Nanobody edits against a Clostridia plasmid stabilization protein

The target is a plasmid stabilization protein from Clostridia, possibly a single domain of it: MEYKIQFTEKCLEDIEDACQYIKEKLKEENAANRLRIKIKDSVKGLSISPEMYAKTEKFDRLENEYRRIPIDNYVLLYTVNKKRNTVYIVHFYYGGRNYLEGLI

The starting nanobody, numbered sequentially along the chain: QVQLVETGGGLVQAGGSLRLSCAASGRTFMLETMAWFRQAPGTEREFVALIKSSGDTNYADSVKGRFVISRDNDKNMAYLQMNSLKSEDTAIYYCGAATWLSLTPLEDPESYNYWGQGTQVTVSS

Computed backbone of the complex, before any changes:
Amino acid sequence: MEYKIQFTEKCLEDIEDACQYIKEKLKEENAANRLRIKIKDSVKGLSISPEMYAKTEKFDRLENEYRRIPIDNYVLLYTVNKKRNTVYIVHFYYGGRNYLEGLI
Amino acid sequence: QVQLVETGGGLVQAGGSLRLSCAASGRTFMLETMAWFRQAPGTEREFVALIKSSGDTNYADSVKGRFVISRDNDKNMAYLQMNSLKSEDTAIYYCGAATWLSLTPLEDPESYNYWGQGTQVTVSS
């Protein structure tokens, strides 16, 4: 049984902003394109194996369990809703930040 | 954040032609695929045609050879030329747009992040 994959609007915007930053500010269009490919490849596996990535311990005070996918220096944050058979991709951020403060 | 607007629907006799247009506006940078779906009363939304930013296309078997999808990437426009129209083509036609992150088959309406409000096409016999 395959899970549906849904990106939140926030996550789509975060990904777009990161890719535009790399392309326009850093002048690294090939790196931005490789990042796009890595993001897509990383989330493809979630439709079959939604729990393949590690949980984040800092979210145990939240009702939802969140999991993280490392992609280069970035992190994709997602949650699995088994009742809806859906994976929600909720955030994309640079990995050097304390991400949990933005979610609470 | 992305808005889609369809135009060009109307009433036409069987054998006739119509051209539909879909304009995308807003944060269109991530839009990879534009597509047309249609829905007749009492049915589910049905795939008609899609076009990727590369120009690659795919068509439902029921419209191959009769419908042509095209796009203008600079204007964020997609077009559907509908020729040799039949009464079974009568439906509300919806424009859909998907980002490059779509993971499901693009013939599945769940692959699409944004939808227009639709435009009616009525083919009289």

All structures and effects described here are computed, and none was measured in an experiment.

Trial 1. The edits are F29L/L103Q/Y114R. The binder's F29, in CDR1, rests against target E16 and Q20. In CDR3, L103 lies against target I5, K40 and K44, while Y114 only grazes E9 and L12. The variant ranks lower than the starting design, and its placement on the target is uncertain. Losing an aromatic ring or putting a polar amide beside I5 could each hurt, but the edits cannot be separated.

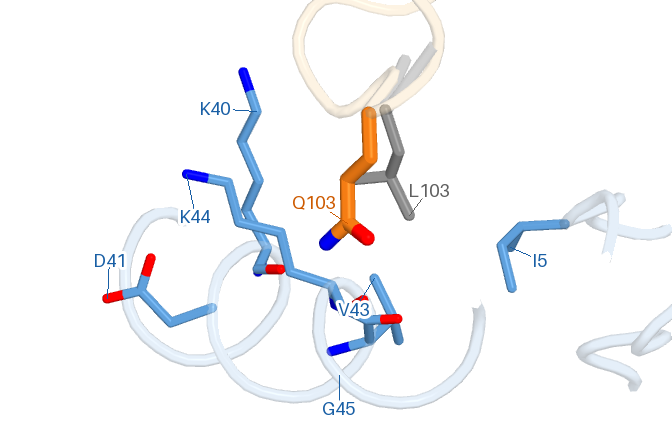
L103Q laid onto the earlier pose near target I5, K40, V43 and K44, with the old side chain gray, the new one orange and target residues blue. Each close-up shows one of several predicted models, with close polar atoms joined by dashes; the text follows the consensus of the predictions, so the two can differ.

Trial 2. Y114N alone replaces the binder tyrosine that brushes target E9 and L12. The predicted effect is negative, and no reliable binding geometry emerges. The ring may matter more than its light contact suggests, perhaps by supporting the CDR3 loop.

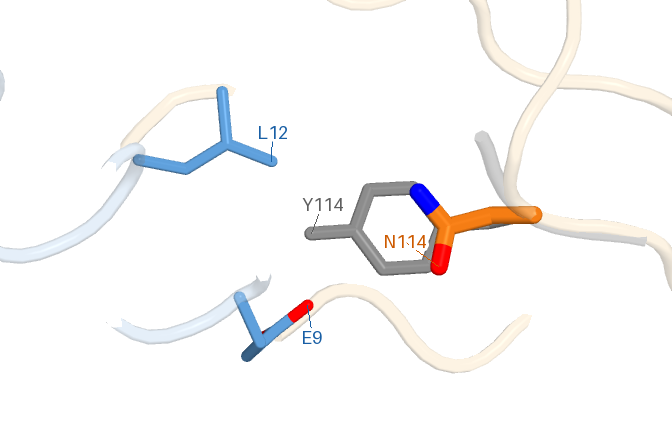
Y114N laid onto the earlier pose, beside target E9 and L12.

Trial 3. Next comes R27N/L101I/E110Q. In the binder, R27 of CDR1 touches target E13 and forms salt bridges with E16 and D17. In CDR3, L101 contacts target F7, and E110 pairs with target K4. This combination scores below the starting design, with no dependable model of the complex. Removing the charges behind those salt bridges is a plausible cause, though the branched isoleucine could also be responsible.

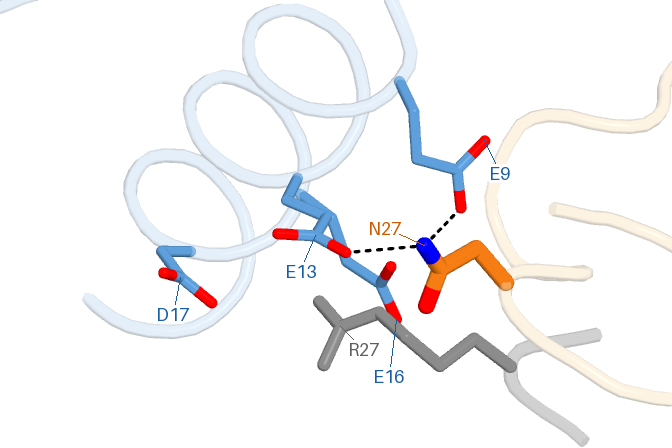
R27N beside target E13, E16 and D17.

Trial 4. N113M lengthens a CDR3 side chain that just reaches target L12. The ranking is about the same, so the starting design stays. Methionine makes fuller contact with L12, as suits a nonpolar side chain, but that alone seems to add little.

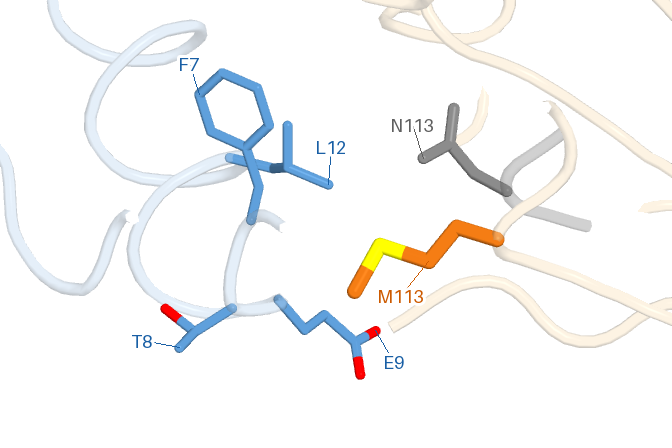
N113M near target F7, E9 and L12.

Trial 5. E110D shortens the binder's acidic partner for target K4. Predicted binding is essentially unchanged, and the edit is not kept. Aspartate holds the salt bridge and sits against K4, while binder L101 picks up contact with target K40. Either acid apparently serves here.

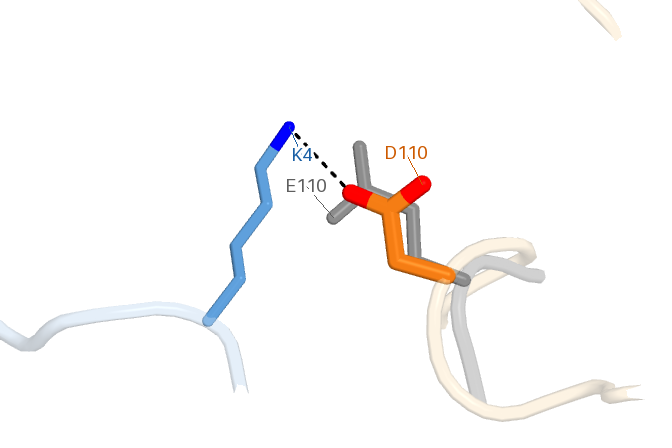
E110D with target K4.

Trial 6. F29D swaps the CDR1 ring lying against target E16 and Q20 for a small acid. It is predicted to improve binding and becomes the best design so far. The contacts do not readily explain this, since D29 sits close to the like charge of E16 and binder W100 loses touch with target I39. Binder V2 does gain a backbone hydrogen bond to target E9, so a small shift in the whole pose may be involved.

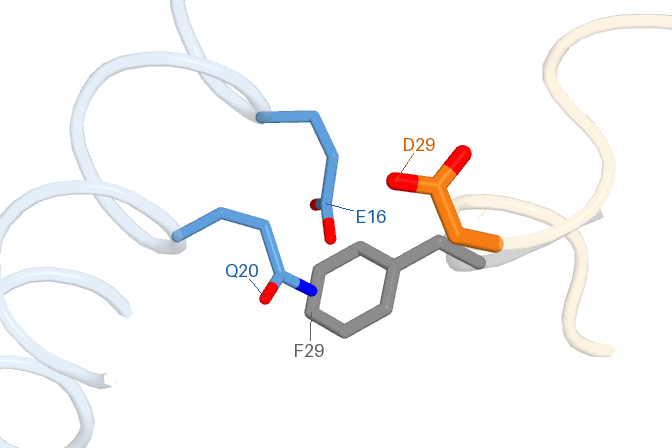
F29D beside target E16 and Q20.

Trial 7. On the F29D background, M30Q changes a CDR1 methionine that lies across L12, E13 and E16 of a target helix. The variant ranks far lower, and the model cannot place it with confidence. Glutamine is similar in length but polar, which suggests that this spot needs a greasy side chain to cover L12 and the carbon stems of the glutamates.

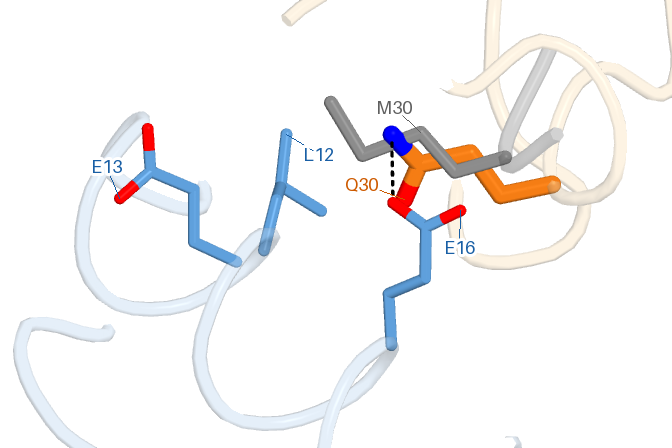
M30Q with target L12, E13 and E16.

Trial 8. S102D puts an acid at a CDR3 position in marginal contact with target K40. The edit is predicted to impair binding. D102 does form a salt bridge with K40, but neighboring binder W100 loses its contact with I15, its hydrogen bond to E16 and its backbone hydrogen bond to K40, regaining only I39. The new charge pair probably costs more in loop position than it returns.

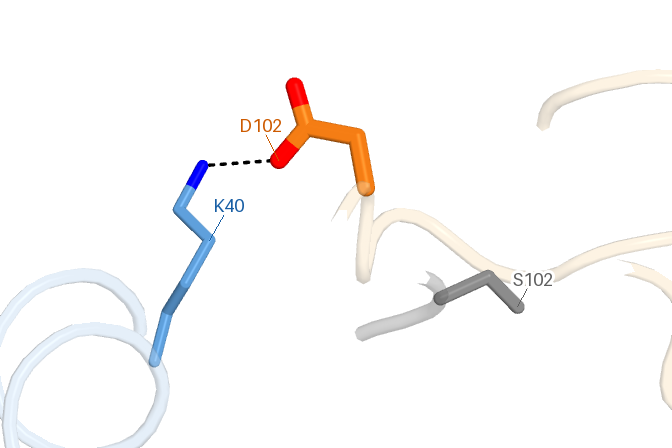
S102D next to target K40.

Trial 9. The edits are D29S/L103K/N113D. Binder D29 is near target E16, L103 contacts target I5, and N113 contacts target L12. The variant scores far below the best design so far and has no trustworthy pose. A lysine at 103 would face a region with target K40 and K44, and an aspartate at 113 would be near target E9. Repulsion is possible at either site, but no single edit can be blamed.

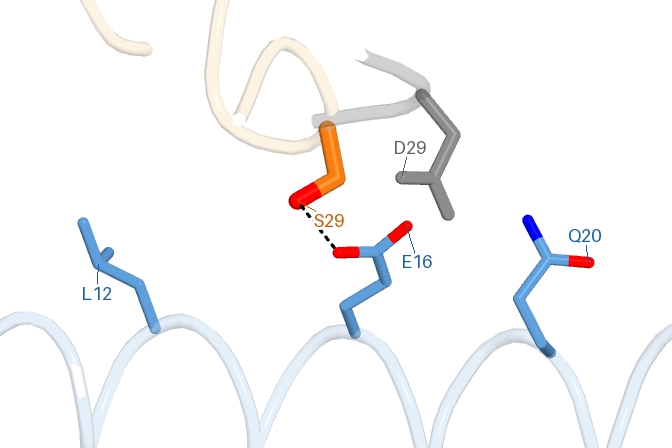
D29S near target L12, E16 and Q20.

Trial 10. M30L puts a branched side chain in place of the binder methionine on target L12, E13 and E16. It ranks about level with the best design so far and is not carried forward. Leucine keeps the same partners, although binder V2 loses its backbone hydrogen bond to E9. Together with M30Q, this suggests that nonpolar character matters more at position 30 than exact shape.

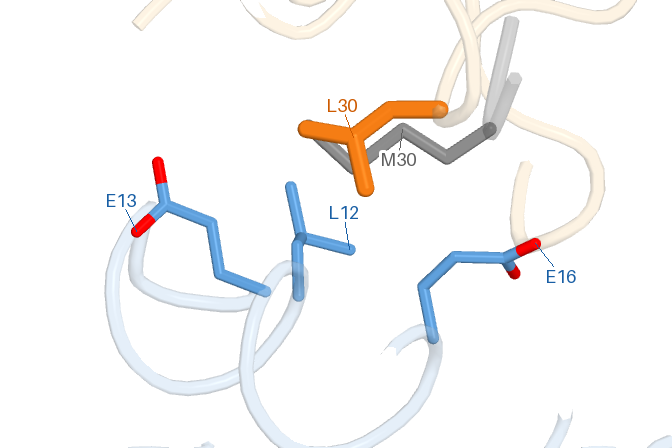
M30L against target L12, E13 and E16.

Trial 11. L101W enlarges the CDR3 leucine that touches target F7 and I15. This variant is predicted to bind more weakly. Tryptophan reaches target F7, L12, I15, R36, I39 and K40 and hydrogen bonds to E16. Meanwhile binder W100 gives up I15 and its own bond to E16, and V2 loses its bond to E9. The rigid ring may fit this largely hydrophobic pocket awkwardly, despite touching so much of it.

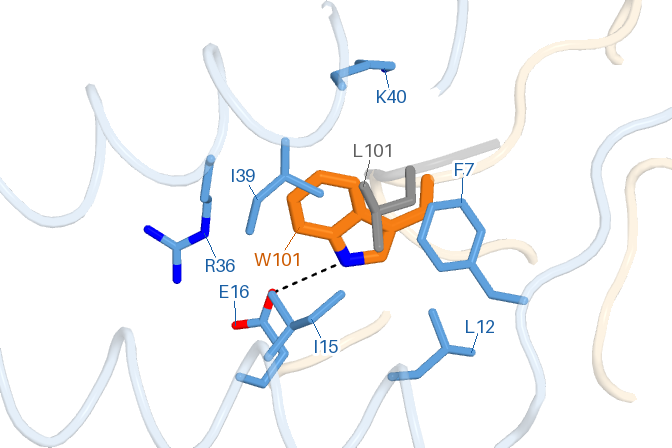
L101W among target F7, L12, I15, E16, R36, I39 and K40.

Trial 12. L103F places a ring where the binder's leucine meets I5 on a target strand. The predicted effect is neutral, and leucine stays. Phenylalanine contacts target F7, K40, V43 and K44 in place of I5, apparently trading one nonpolar fit for a comparable one.

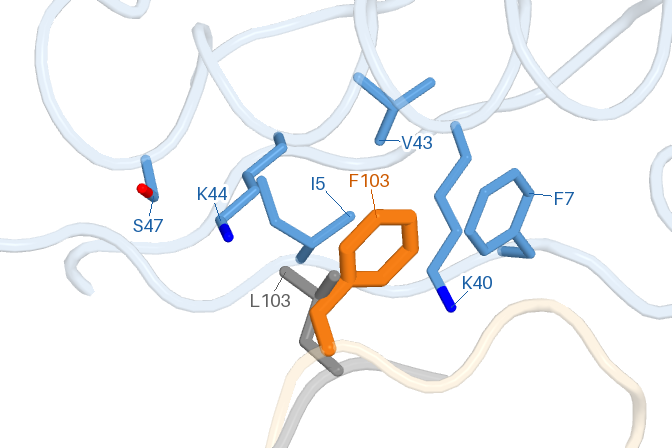
L103F near target I5, F7, K40, V43 and K44.

Trial 13. Y114K replaces the binder tyrosine, which now rests against target E9, with a positive side chain. It ranks far lower, leaving the binding arrangement unresolved. Lysine might be expected to pair with E9, but both it and asparagine fall short of tyrosine, so the aromatic ring is probably what this position needs.

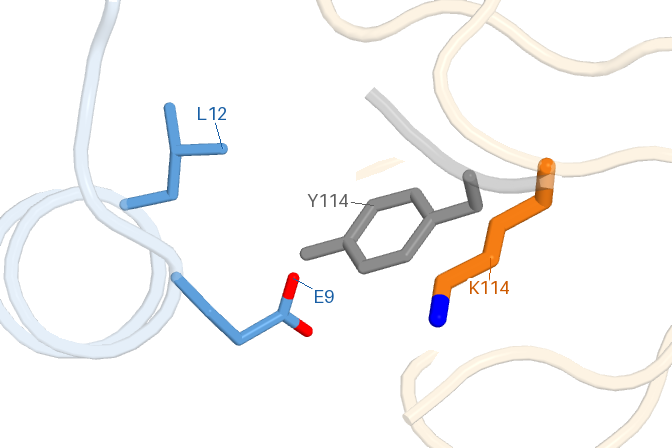
Y114K beside target E9 and L12.

Trial 14. N113V makes the binder residue on target L12 small and hydrophobic. The result scores below the best design so far. Valine still touches L12, so the contacts offer no explanation. Since methionine was tolerated on the starting design, branching next to the backbone may be what suits this position poorly.

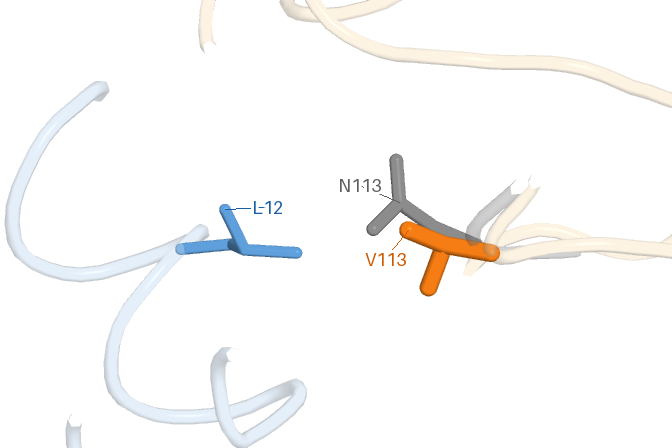
N113V with target L12.

Trial 15. L101M gives the binder a longer, unbranched side chain where leucine contacts target F7 and I15. The variant is predicted to bind much more tightly and becomes the best design so far, now carrying F29D/L101M. Methionine reaches F7, L12, I15, R36, I39 and K40, and binder D29 settles against target E16. Binder W100 and V2 lose the same contacts as they did with L101W, so those losses are unlikely to explain that earlier result. The likelier difference is that flexible methionine can follow the shape of the pocket where tryptophan cannot.

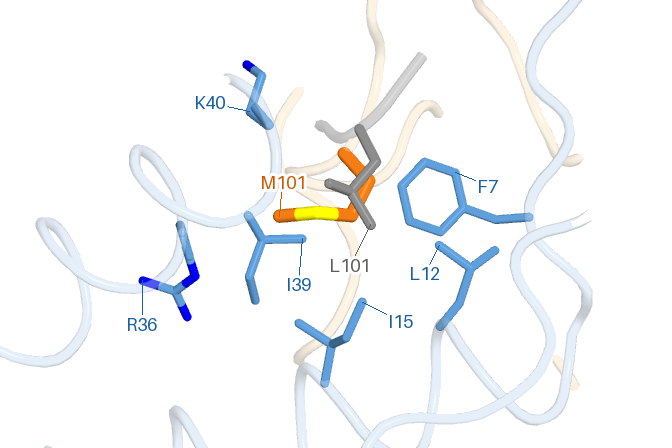
L101M among target F7, L12, I15, R36, I39 and K40.

Trial 16. T99W puts a large ring at a CDR3 position where threonine touches target L12. The predicted effect is strongly negative, and no convincing complex is obtained. Binder M30 and M101 also gather around L12, so there is probably no room for tryptophan.

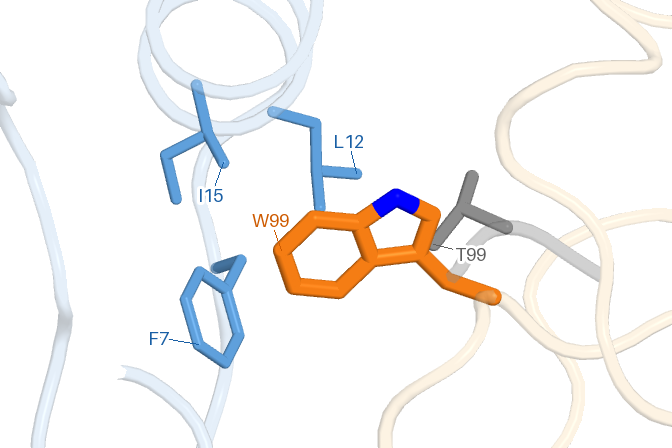
T99W near target F7, L12 and I15.

Trial 17. The edits are W100Y/S102T/N113R, all in CDR3. Binder W100 lies against target R36, both W100 and S102 make backbone hydrogen bonds with target K40, and N113 skims target L12. The variant ranks higher, and all three edits are kept. Y100 preserves the R36 contact and the bond to K40, while T102 only brushes K40. R113 lies against L12, forms a salt bridge with E9 and hydrogen bonds to the backbone of F7. Those new interactions are an appealing explanation, but none of these edits was tried alone, so the gain belongs to the set.

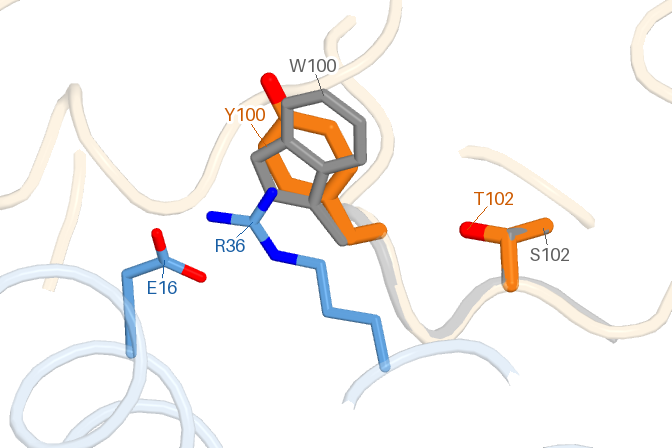
W100Y and S102T, with target E16 and R36.

The best design overall is the one from trial 17, carrying F29D/W100Y/L101M/S102T/N113R. It ranks far higher than the starting design, and its interface is predicted with confidence.

Its sequence: QVQLVETGGGLVQAGGSLRLSCAASGRTDMLETMAWFRQAPGTEREFVALIKSSGDTNYADSVKGRFVISRDNDKNMAYLQMNSLKSEDTAIYYCGAATYMTLTPLEDPESYRYWGQGTQVTVSS

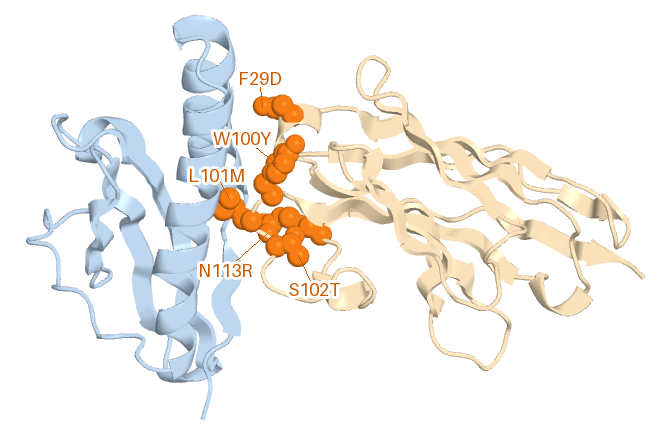
The whole final complex, with the target pale blue, the binder pale orange and side chains that differ from the start as orange spheres.

What the predictions favor against this target is a well-fitted nonpolar center with polar contacts around it. The clearest gain comes from a flexible methionine at binder position 101, filling the pocket lined by target F7, L12, I15, R36, I39 and K40. Position 30 needs a nonpolar side chain, methionine or leucine, over target L12. Position 103 accepts leucine or phenylalanine near target V43 and K44, and position 100 holds an aromatic ring against target R36.

Along the target's acidic helix, the favored design has binder R27 paired with D17 and R113 paired with E9, though neither arginine's contribution was isolated. Tyrosine is preferred at binder position 114, and aspartate ranks above phenylalanine at 29 for reasons that remain unclear.

The predictions argue against tryptophan at binder positions 99 and 101, glutamine at 30, aspartate at 102, valine at 113, and asparagine or lysine at 114. An extra salt bridge or a broader contact surface does not by itself improve predicted binding here, and seems to help only when it fits the rest of the loop.